A helical minibinder against a ComF family protein

The starting design is a 67-residue minibinder that lays an N-terminal loop and two helices against its target, a ComF family protein.

Target sequence: MPYCSKCGGPIEGKCPRCREKLAFDRARGAFLYEGIVREIISLFKYQGQRKLSDLLAPYLLKPLSELGKPDFIVPLPLHPAKRRKRGFSQTEFLARSLSKLSGLPVRAPLIRVKNTKPQVKLPVEERKNNVRGAFALKEKERIKGKKVILIDDVMTTGHTLSEAARLLKRSGASPVYALVVAIGSMR

Starting binder sequence: SPPGMHIKAFDLRKTIVIIDEMIAEAEKEGSKEAKEDIKKFKRVKKLVKVQLPKQIPIDAREAAENQ

Backbone model:
Amino acid sequence: MPYCSKCGGPIEGKCPRCREKLAFDRARGAFLYEGIVREIISLFKYQGQRKLSDLLAPYLLKPLSELGKPDFIVPLPLHPAKRRKRGFSQTEFLARSLSKLSGLPVRAPLIRVKNTKPQVKLPVEERKNNVRGAFALKEKERIKGKKVILIDDVMTTGHTLSEAARLLKRSGASPVYALVVAIGSMR
Amino acid sequence: SPPGMHIKAFDLRKTIVIIDEMIAEAEKEGSKEAKEDIKKFKRVKKLVKVQLPKQIPIDAREAAENQ
Repeated sequence: MPYCSKCGGPIEGKCPRCREKLAFDRARGAFLYEGIVREIISLFKYQGQRKLSDLLAPYLLKPLSELGKPDFIVPLPLHPAKRRKRGFSQTEFLARSLSKLSGLPVRAPLIRVKNTKPQVKLPVEERKNNVRGAFALKEKERIKGKKVILIDDVMTTGHTLSEAARLLKRSGASPVYALVVAIGSMR
Repeated sequence: SPPGMHIKAFDLRKTIVIIDEMIAEAEKEGSKEAKEDIKKFKRVKKLVKVQLPKQIPIDAREAAENQ
């Protein structure tokens, strides 16, 4: 099955994500978001996030190598609906597990400033507008001229990652890539 | 084109261990929410165990890793 050179997901013909002019330059994932992978990822919102992140992070090394070495990796701030308990972030645990294996530094320059609907609850065509303006940079973060990889657990349409990437690029990061545990089918 | 788009059998064994640890911790907590979480964890564990014999055997992966 062919894969999109930009988004890393399986395609038949034209890539549906590339139609959306997503702001990140490339994305890669370790798994397809389907079957037992979907069930295992559903455990991230519970206790044991660190151990689950340690289990999955080695599988990020291959798609990471396809993206190349960044200056740092950036966990995507979570939508509140993905959290069960305040204080946990699966993207932060995942980034830290990957950092231990790769030696790459972790930075958290993004905060979530807009309360948006969960992307999976919206029709695909509404998801772009739902996340517009959802992020801000912390005042003290330096990203100009840096190669950055955003870390998330699942990419479906890519709009959430694109919004974060747009903000990072406007602030001078280049390139901005995305690395996820699983990529959803867009067929 | 990377072909790493499916989970491997040895992940499923470690996954079961992690799920058992999550169950044990939730049992120590004992709240109403933790009891509901245990039901979810047991369901996922059952699904993982069904998939385990369909994966690449652990011995073959360990042999390849040692090369």

In the binder's loop, Met5 rests on target Phe31 and Leu32, and Ile7 on target Ile36 and Val37. The first helix runs from target Tyr59 past Leu55, Ile40 and Leu43 to Lys51 and Gln47. The second returns along target Tyr46, Leu43, Glu39 and Ile36, and makes salt bridges to target Arg84.

All structures and binding effects described here are computed, and none is measured. Each variant changes the binder and is compared with the incumbent, the best design up to that point.

1. Following p.Lys14Leu and p.Asp37Gly, predicted affinity for the target is maintained, with the incumbent as reference. Leucine lies on target Leu55 as the lysine did, so a nonpolar chain appears sufficient there. Glycine gives up the salt bridge to target Arg84 and most of the packing on target Tyr46. Either these are dispensable or new loop contacts, including a backbone hydrogen bond from binder His6 to target Ala30, compensate. The starting design stays in place.

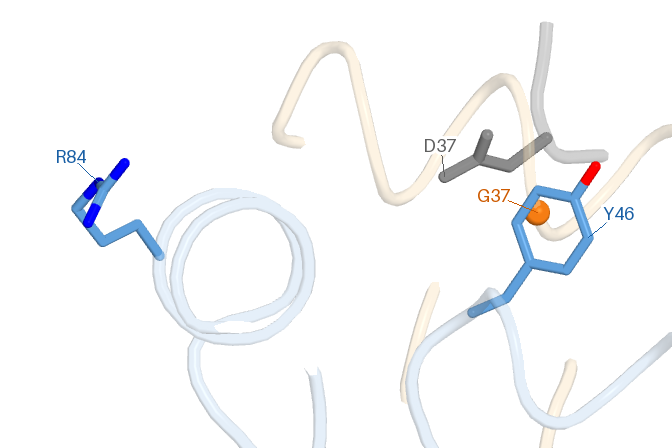
The p.Asp37Gly site beside target Tyr46 and Arg84, with the old side chain gray, the new one orange and target residues blue. Each close-up shows one of several predicted models, with close polar atoms joined by dashes; the text counts only contacts that most of the models share.

2. In the event of p.Pro3Asp and p.Thr15Arg, affinity is expected to fall steeply. Pro3 only grazes target Lys62, whereas Thr15 packs against target Ile40. A long, charged arginine plausibly fits poorly on that hydrophobic surface, but the variant cannot be placed reliably on the target, so neither change can be singled out. Both are discarded.

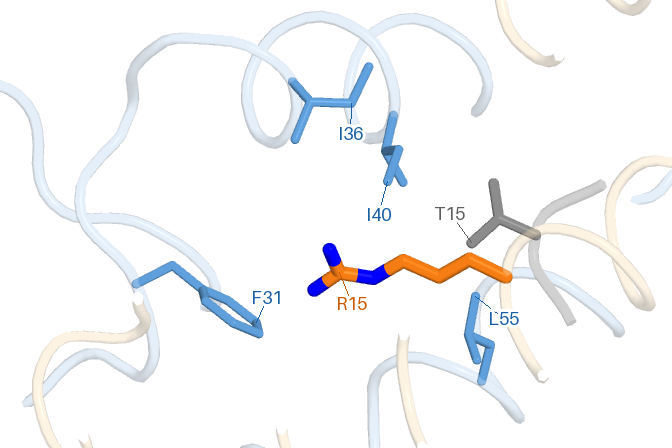
The p.Thr15Arg change with target Phe31, Ile36, Ile40 and Leu55.

3. Combining p.Lys8Val with p.Glu21Lys is predicted to impair binding severely. Lys8 has no stable contact, and valine merely brushes target Ala30 and Phe31. Glu21 forms a salt bridge with target Lys51, which the substituted lysine does not engage. The binder also shifts, losing contacts with target Ile36 and Val37. Repulsion between like charges is a reasonable but unisolated explanation, and the pair is rejected.

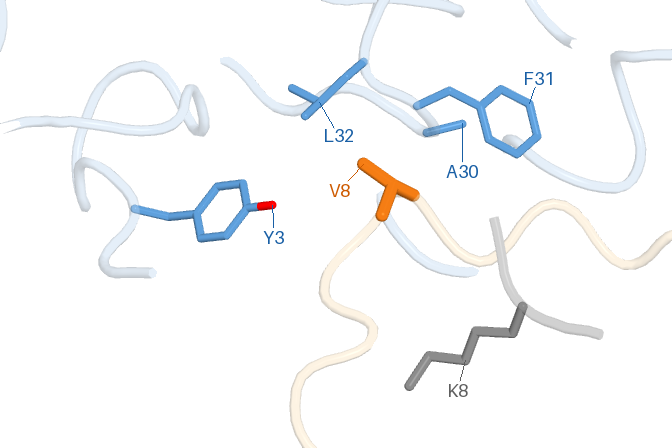
The p.Lys8Val change near target Ala30, Phe31 and Leu32, with the old binder superimposed on the new pose.

4. The modelled binding of the p.Met5Leu, p.Glu25Ser variant parallels the incumbent's. The shorter, branched leucine loses methionine's hold on target Phe31 and Leu32, while position 25 stays at the fringe of target Gln47. Binder Met22 gains packing on target Leu43, which may offset the loss in the loop. Neither change is kept.

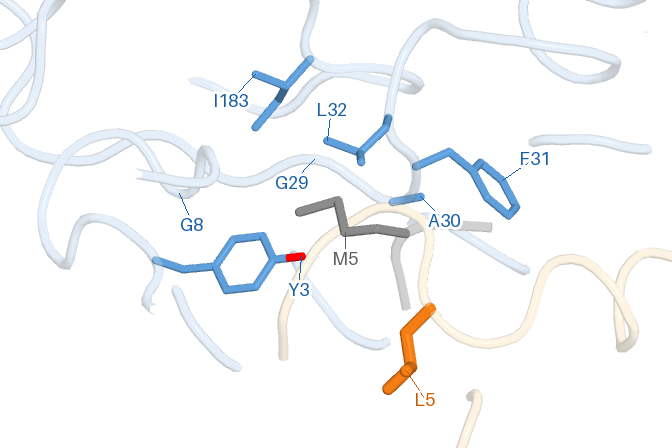
The p.Met5Leu change with target Tyr3, Ala30, Phe31 and Leu32.

5. After p.Ile18Val and p.Glu33Gly, computed affinity holds level with the incumbent's. Valine, one carbon smaller than isoleucine, still touches target Lys51 and Leu55 but no longer reaches Leu52. Glycine removes the salt bridge from position 33 to target Arg84. As in variant 1, a link to this arginine goes without net cost, although the same new loop contacts appear. The incumbent stands.

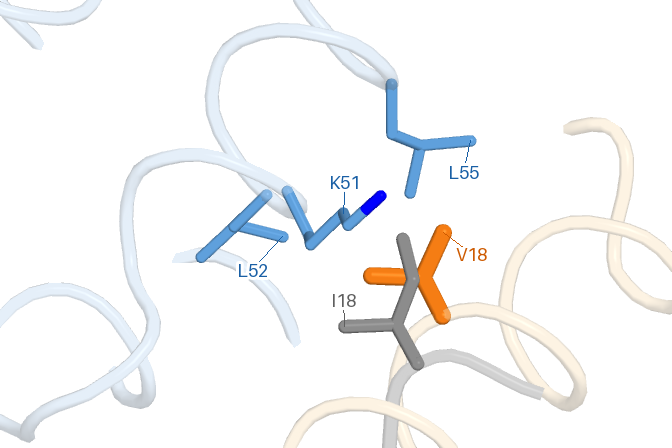
The p.Ile18Val change beside target Lys51, Leu52 and Leu55.

6. With p.Phe10Leu and p.Ile19Ser, affinity is expected to drop sharply. Phe10 packs on target Tyr59 and Ile19 on target Leu43; neither replacement keeps a lasting contact, and the binder moves. Shrinking both side chains, and making one polar, probably removes hydrophobic support from the first helix, though their shares cannot be separated. The variant is set aside.

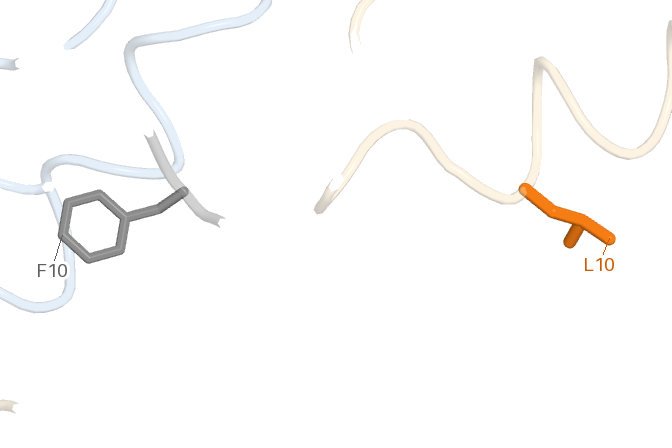
The p.Phe10Leu change, with the old binder superimposed on the new pose and no target residue near enough to draw.

7. Together, p.Asp37Glu and p.Lys40Val are predicted to weaken binding greatly. In the incumbent, both positions lie on target Tyr46, with Asp37 bridging to target Arg84 and Lys40 hydrogen-bonding to target Ser42. The variant sits differently: Glu37 meets target Gln49 and Lys51, Val40 meets target Leu52, and binder Thr15 leaves target Ile40. Valine lacks lysine's reach and polar tip, which may unseat the second helix. Neither change goes forward.

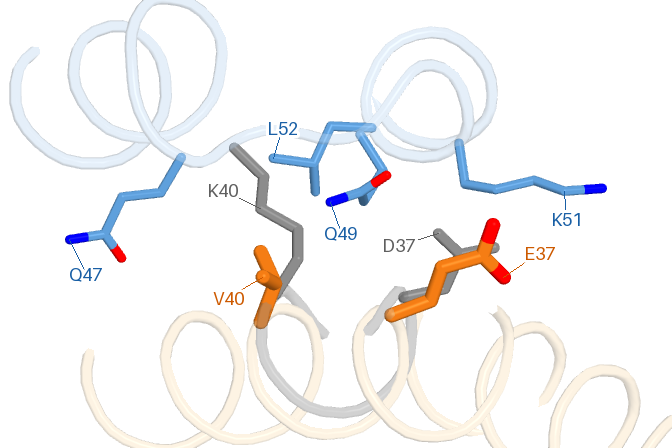
The p.Lys40Val and p.Asp37Glu changes with target Gln47, Gln49, Lys51 and Leu52, the old binder superimposed on the new pose.

8. The p.Asp37Trp, p.Val48Trp variant is predicted to underperform the incumbent by a wide margin. Trp37 trades the salt bridge to target Arg84 for packing on target Lys45 and keeps contact with Tyr46. Trp48 extends valine's contact with target Ile36 to Ile40. Meanwhile binder Lys40 leaves target Tyr46, and binder Ile7 leaves target Val37. The large rings may disturb the surrounding fit more than they add to it, and both are dropped.

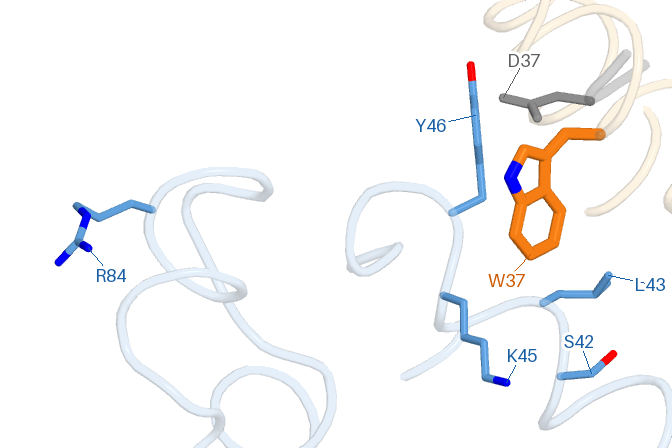
The p.Asp37Trp change with target Ser42, Lys45, Tyr46 and Arg84.

9. Following p.Leu47Met and p.Gln51Phe, predicted affinity is essentially unchanged. Methionine takes over leucine's packing on target Glu39, and phenylalanine takes over glutamine's on target Ile36. Neither finds a new partner, suggesting that this end of the second helix accepts different side chains without rewarding them. The starting design remains the incumbent.

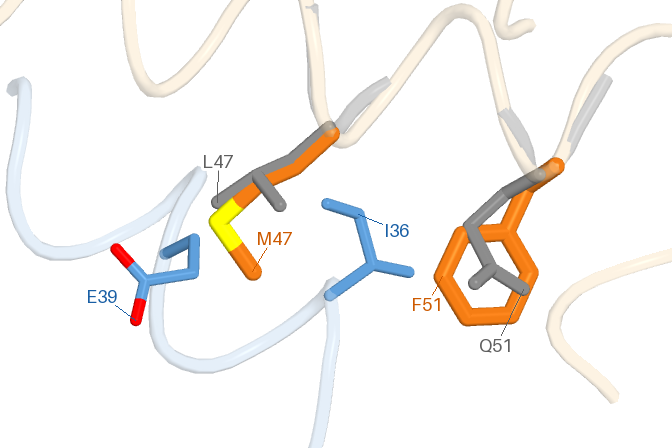
The p.Leu47Met and p.Gln51Phe changes beside target Ile36 and Glu39.

10. Given p.Met22Phe and p.Phe41Glu, affinity is expected to decrease. Phe22 broadens methionine's contact with target Gln47 to include Leu43 and Gly48. Glu41, however, scarcely reaches target Leu43 and Tyr46, on which the original ring packs. Replacing an aromatic group with a carboxylate on this nonpolar surface is the likelier cause of the decline, and the pair is not retained.

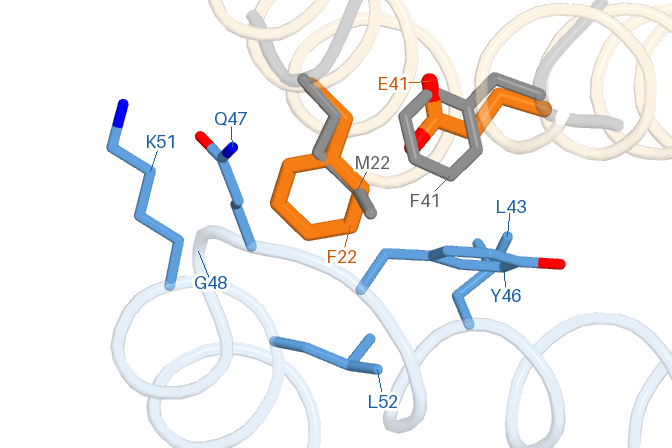
The p.Met22Phe and p.Phe41Glu changes with target Leu43, Tyr46, Gln47 and Gly48.

11. Introducing p.Gly4Leu and p.Val48Thr is predicted to improve binding. Gly4 only skims the target, whereas leucine packs against target Tyr3, Gly29, Phe31 and Leu32. Threonine is similar in size to valine but more polar, and its contact with target Ile36 is fainter. Binder Phe10 also gains target Val37 as binder Ile7 loses it. The new hydrophobic anchor in the loop is the more plausible source of the gain, though it is not tested alone. Both changes enter the new incumbent.

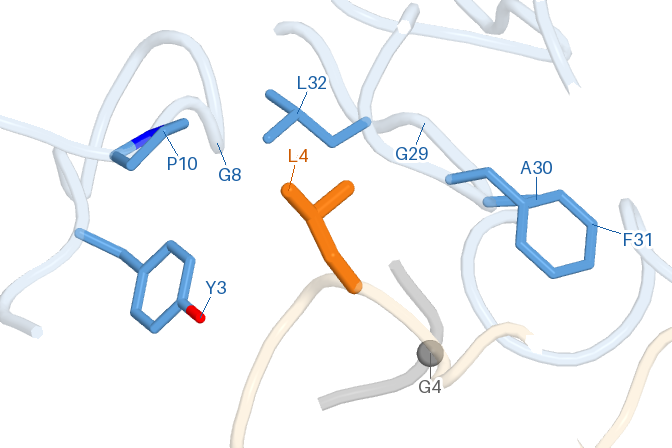
The p.Gly4Leu change with target Tyr3, Gly29, Phe31 and Leu32.

12. In predicted binding, the p.Phe10Tyr, p.Lys40Arg variant outperforms that incumbent. Phe10 sits among target Phe31, Val37, Ile40, Leu55, Leu56 and Tyr59, yet tyrosine, with its added hydroxyl, makes no persistent contact. The loop rearranges its contacts, with binder Ile7 packing on target Phe31 and Val37 and the backbone of binder Lys8 hydrogen-bonding to target Tyr59. Arg40 gives up lysine's polar links to target Glu39 and Ser42, but hydrogen-bonds to Tyr46 while still lying against it. With so much packing lost, the contacts do not fully explain the gain. Both changes are carried forward.

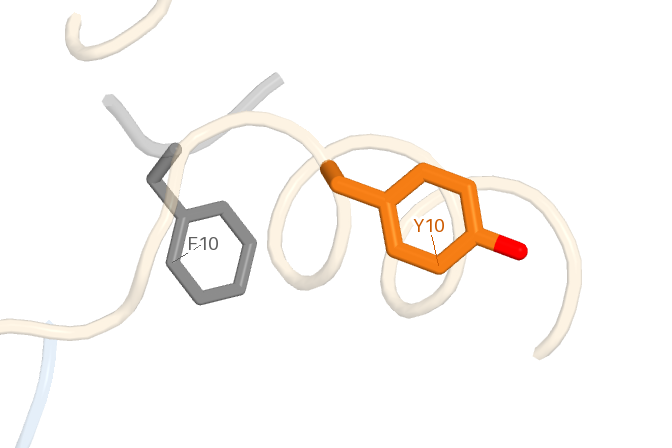
The p.Phe10Tyr change, with the old binder superimposed on the new pose and no target residue within drawing distance.

13. After p.His6Gln and p.Asp37Asn, modelled affinity stays at the level of the updated incumbent. Glutamine, like histidine, hardly touches target Phe31 and Tyr59. Asparagine preserves the packing on target Tyr46, and since Asp37 no longer bridges to target Arg84 in this incumbent, its charge may have little to contribute. Neither change is adopted.

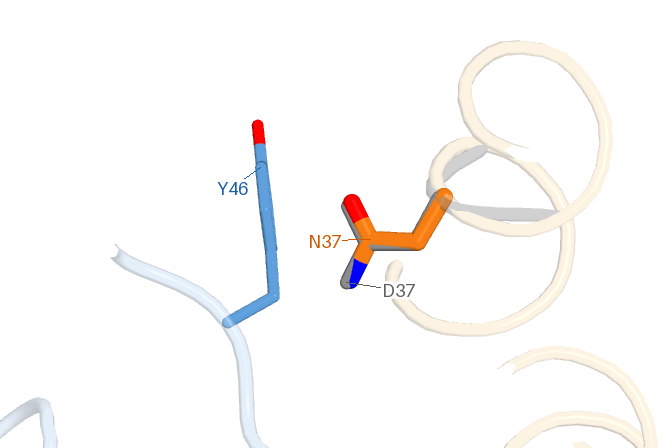
The p.Asp37Asn change beside target Tyr46.

14. In the event of p.Leu4Tyr and p.Asp37Glu, affinity is expected to stay put. Tyrosine keeps leucine's packing on target Phe31 and Leu32, and exchanges the contact with target Tyr3 for a hydrogen bond to the backbone of target Gly8. Glu37 remains on target Tyr46. Its tolerance here points toward p.Lys40Val as the problem in variant 7, although the backgrounds differ. The incumbent is retained.

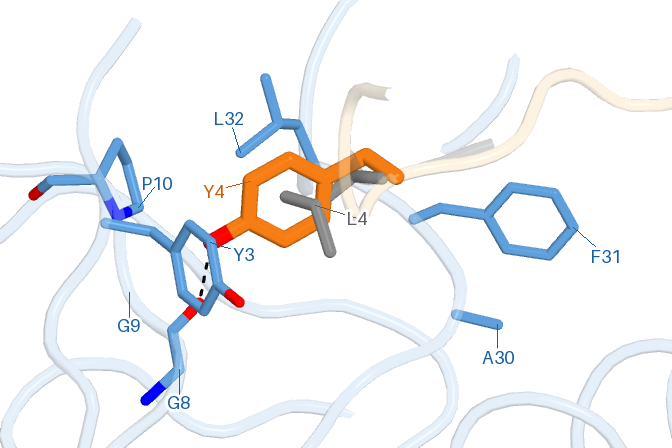
The p.Leu4Tyr change with target Tyr3, Gly8, Phe31 and Leu32.

15. Pairing p.Leu4Gly with p.His6Ser is predicted to impair binding markedly. Glycine abandons the packing on target Tyr3, Phe31 and Leu32, and serine is as peripheral as histidine. Neighboring loop contacts also disappear: binder Pro2 leaves target Glu66, and binder Met5 leaves target Ala30 and Lys62. Read alongside variants 11 and 14, this suggests that a substantial side chain at position 4 secures the loop, though the serine may contribute to the loss. Both changes are rejected.

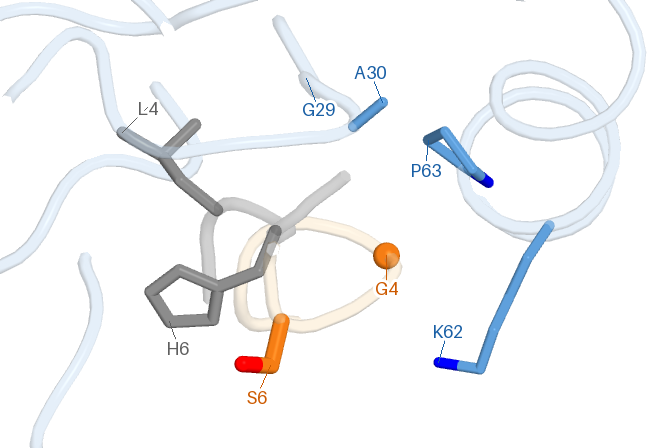
The p.Leu4Gly and p.His6Ser changes with target Gly29, Ala30, Lys62 and Pro63.

16. The computed binding of the p.Ile18Glu, p.Glu25Gly variant matches the incumbent's. Glutamate packs on target Lys51 and Leu52 as isoleucine does, and the nearby lysine may make its charge acceptable. Glycine loses only a glancing contact with target Gln47. Neither change is taken up.

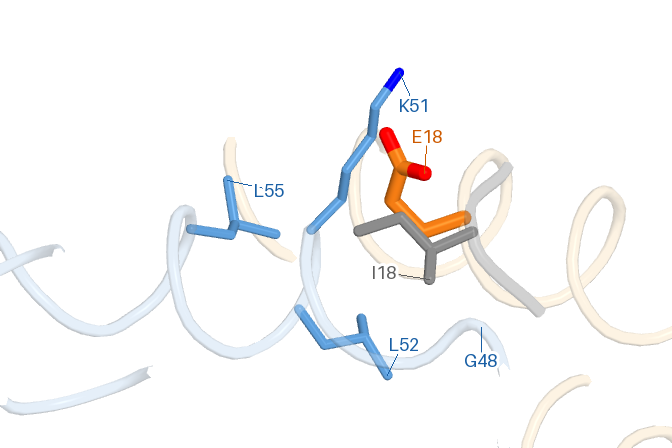
The p.Ile18Glu change with target Gly48, Lys51, Leu52 and Leu55.

The best design overall is variant 12, which carries p.Gly4Leu, p.Phe10Tyr, p.Lys40Arg and p.Val48Thr. Its interface is confidently modelled, and it is predicted to bind better than the starting design.

Final binder sequence: SPPLMHIKAYDLRKTIVIIDEMIAEAEKEGSKEAKEDIKRFKRVKKLTKVQLPKQIPIDAREAAENQ

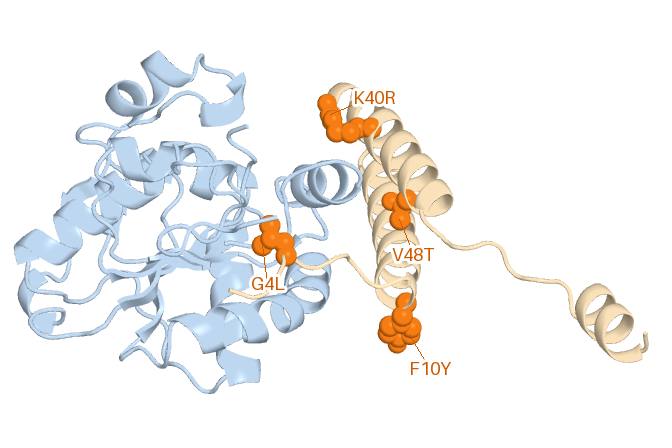
The final complex, with the target pale blue, the binder pale orange and the side chains that differ from the start as orange spheres.

Because every variant pairs two changes, preferences at single positions are inferences. The predictions favor a binder whose loop covers the nonpolar patch around target Phe31 and Leu32, with leucine or tyrosine at position 4, supported by Met5 and Ile7. Along the helices they favor a compact Thr15 against target Ile40, hydrophobic Ile19 and Phe41 on target Leu43, an acidic Glu21 facing target Lys51, and a long basic side chain at position 40 against target Tyr46. Arginine there accompanies Tyr10 in the best design, although that tyrosine has no steady target contact.

Binder positions 14, 18, 25, 33, 47 and 51 appear permissive, position 37 accepts glycine, asparagine or glutamate, and salt bridges to target Arg84 seem optional. The predictions weigh against glycine at position 4, charge at 15 or 41, lysine at 21, valine at 40, shrinking 10 and 19 together, and placing tryptophan at both 37 and 48.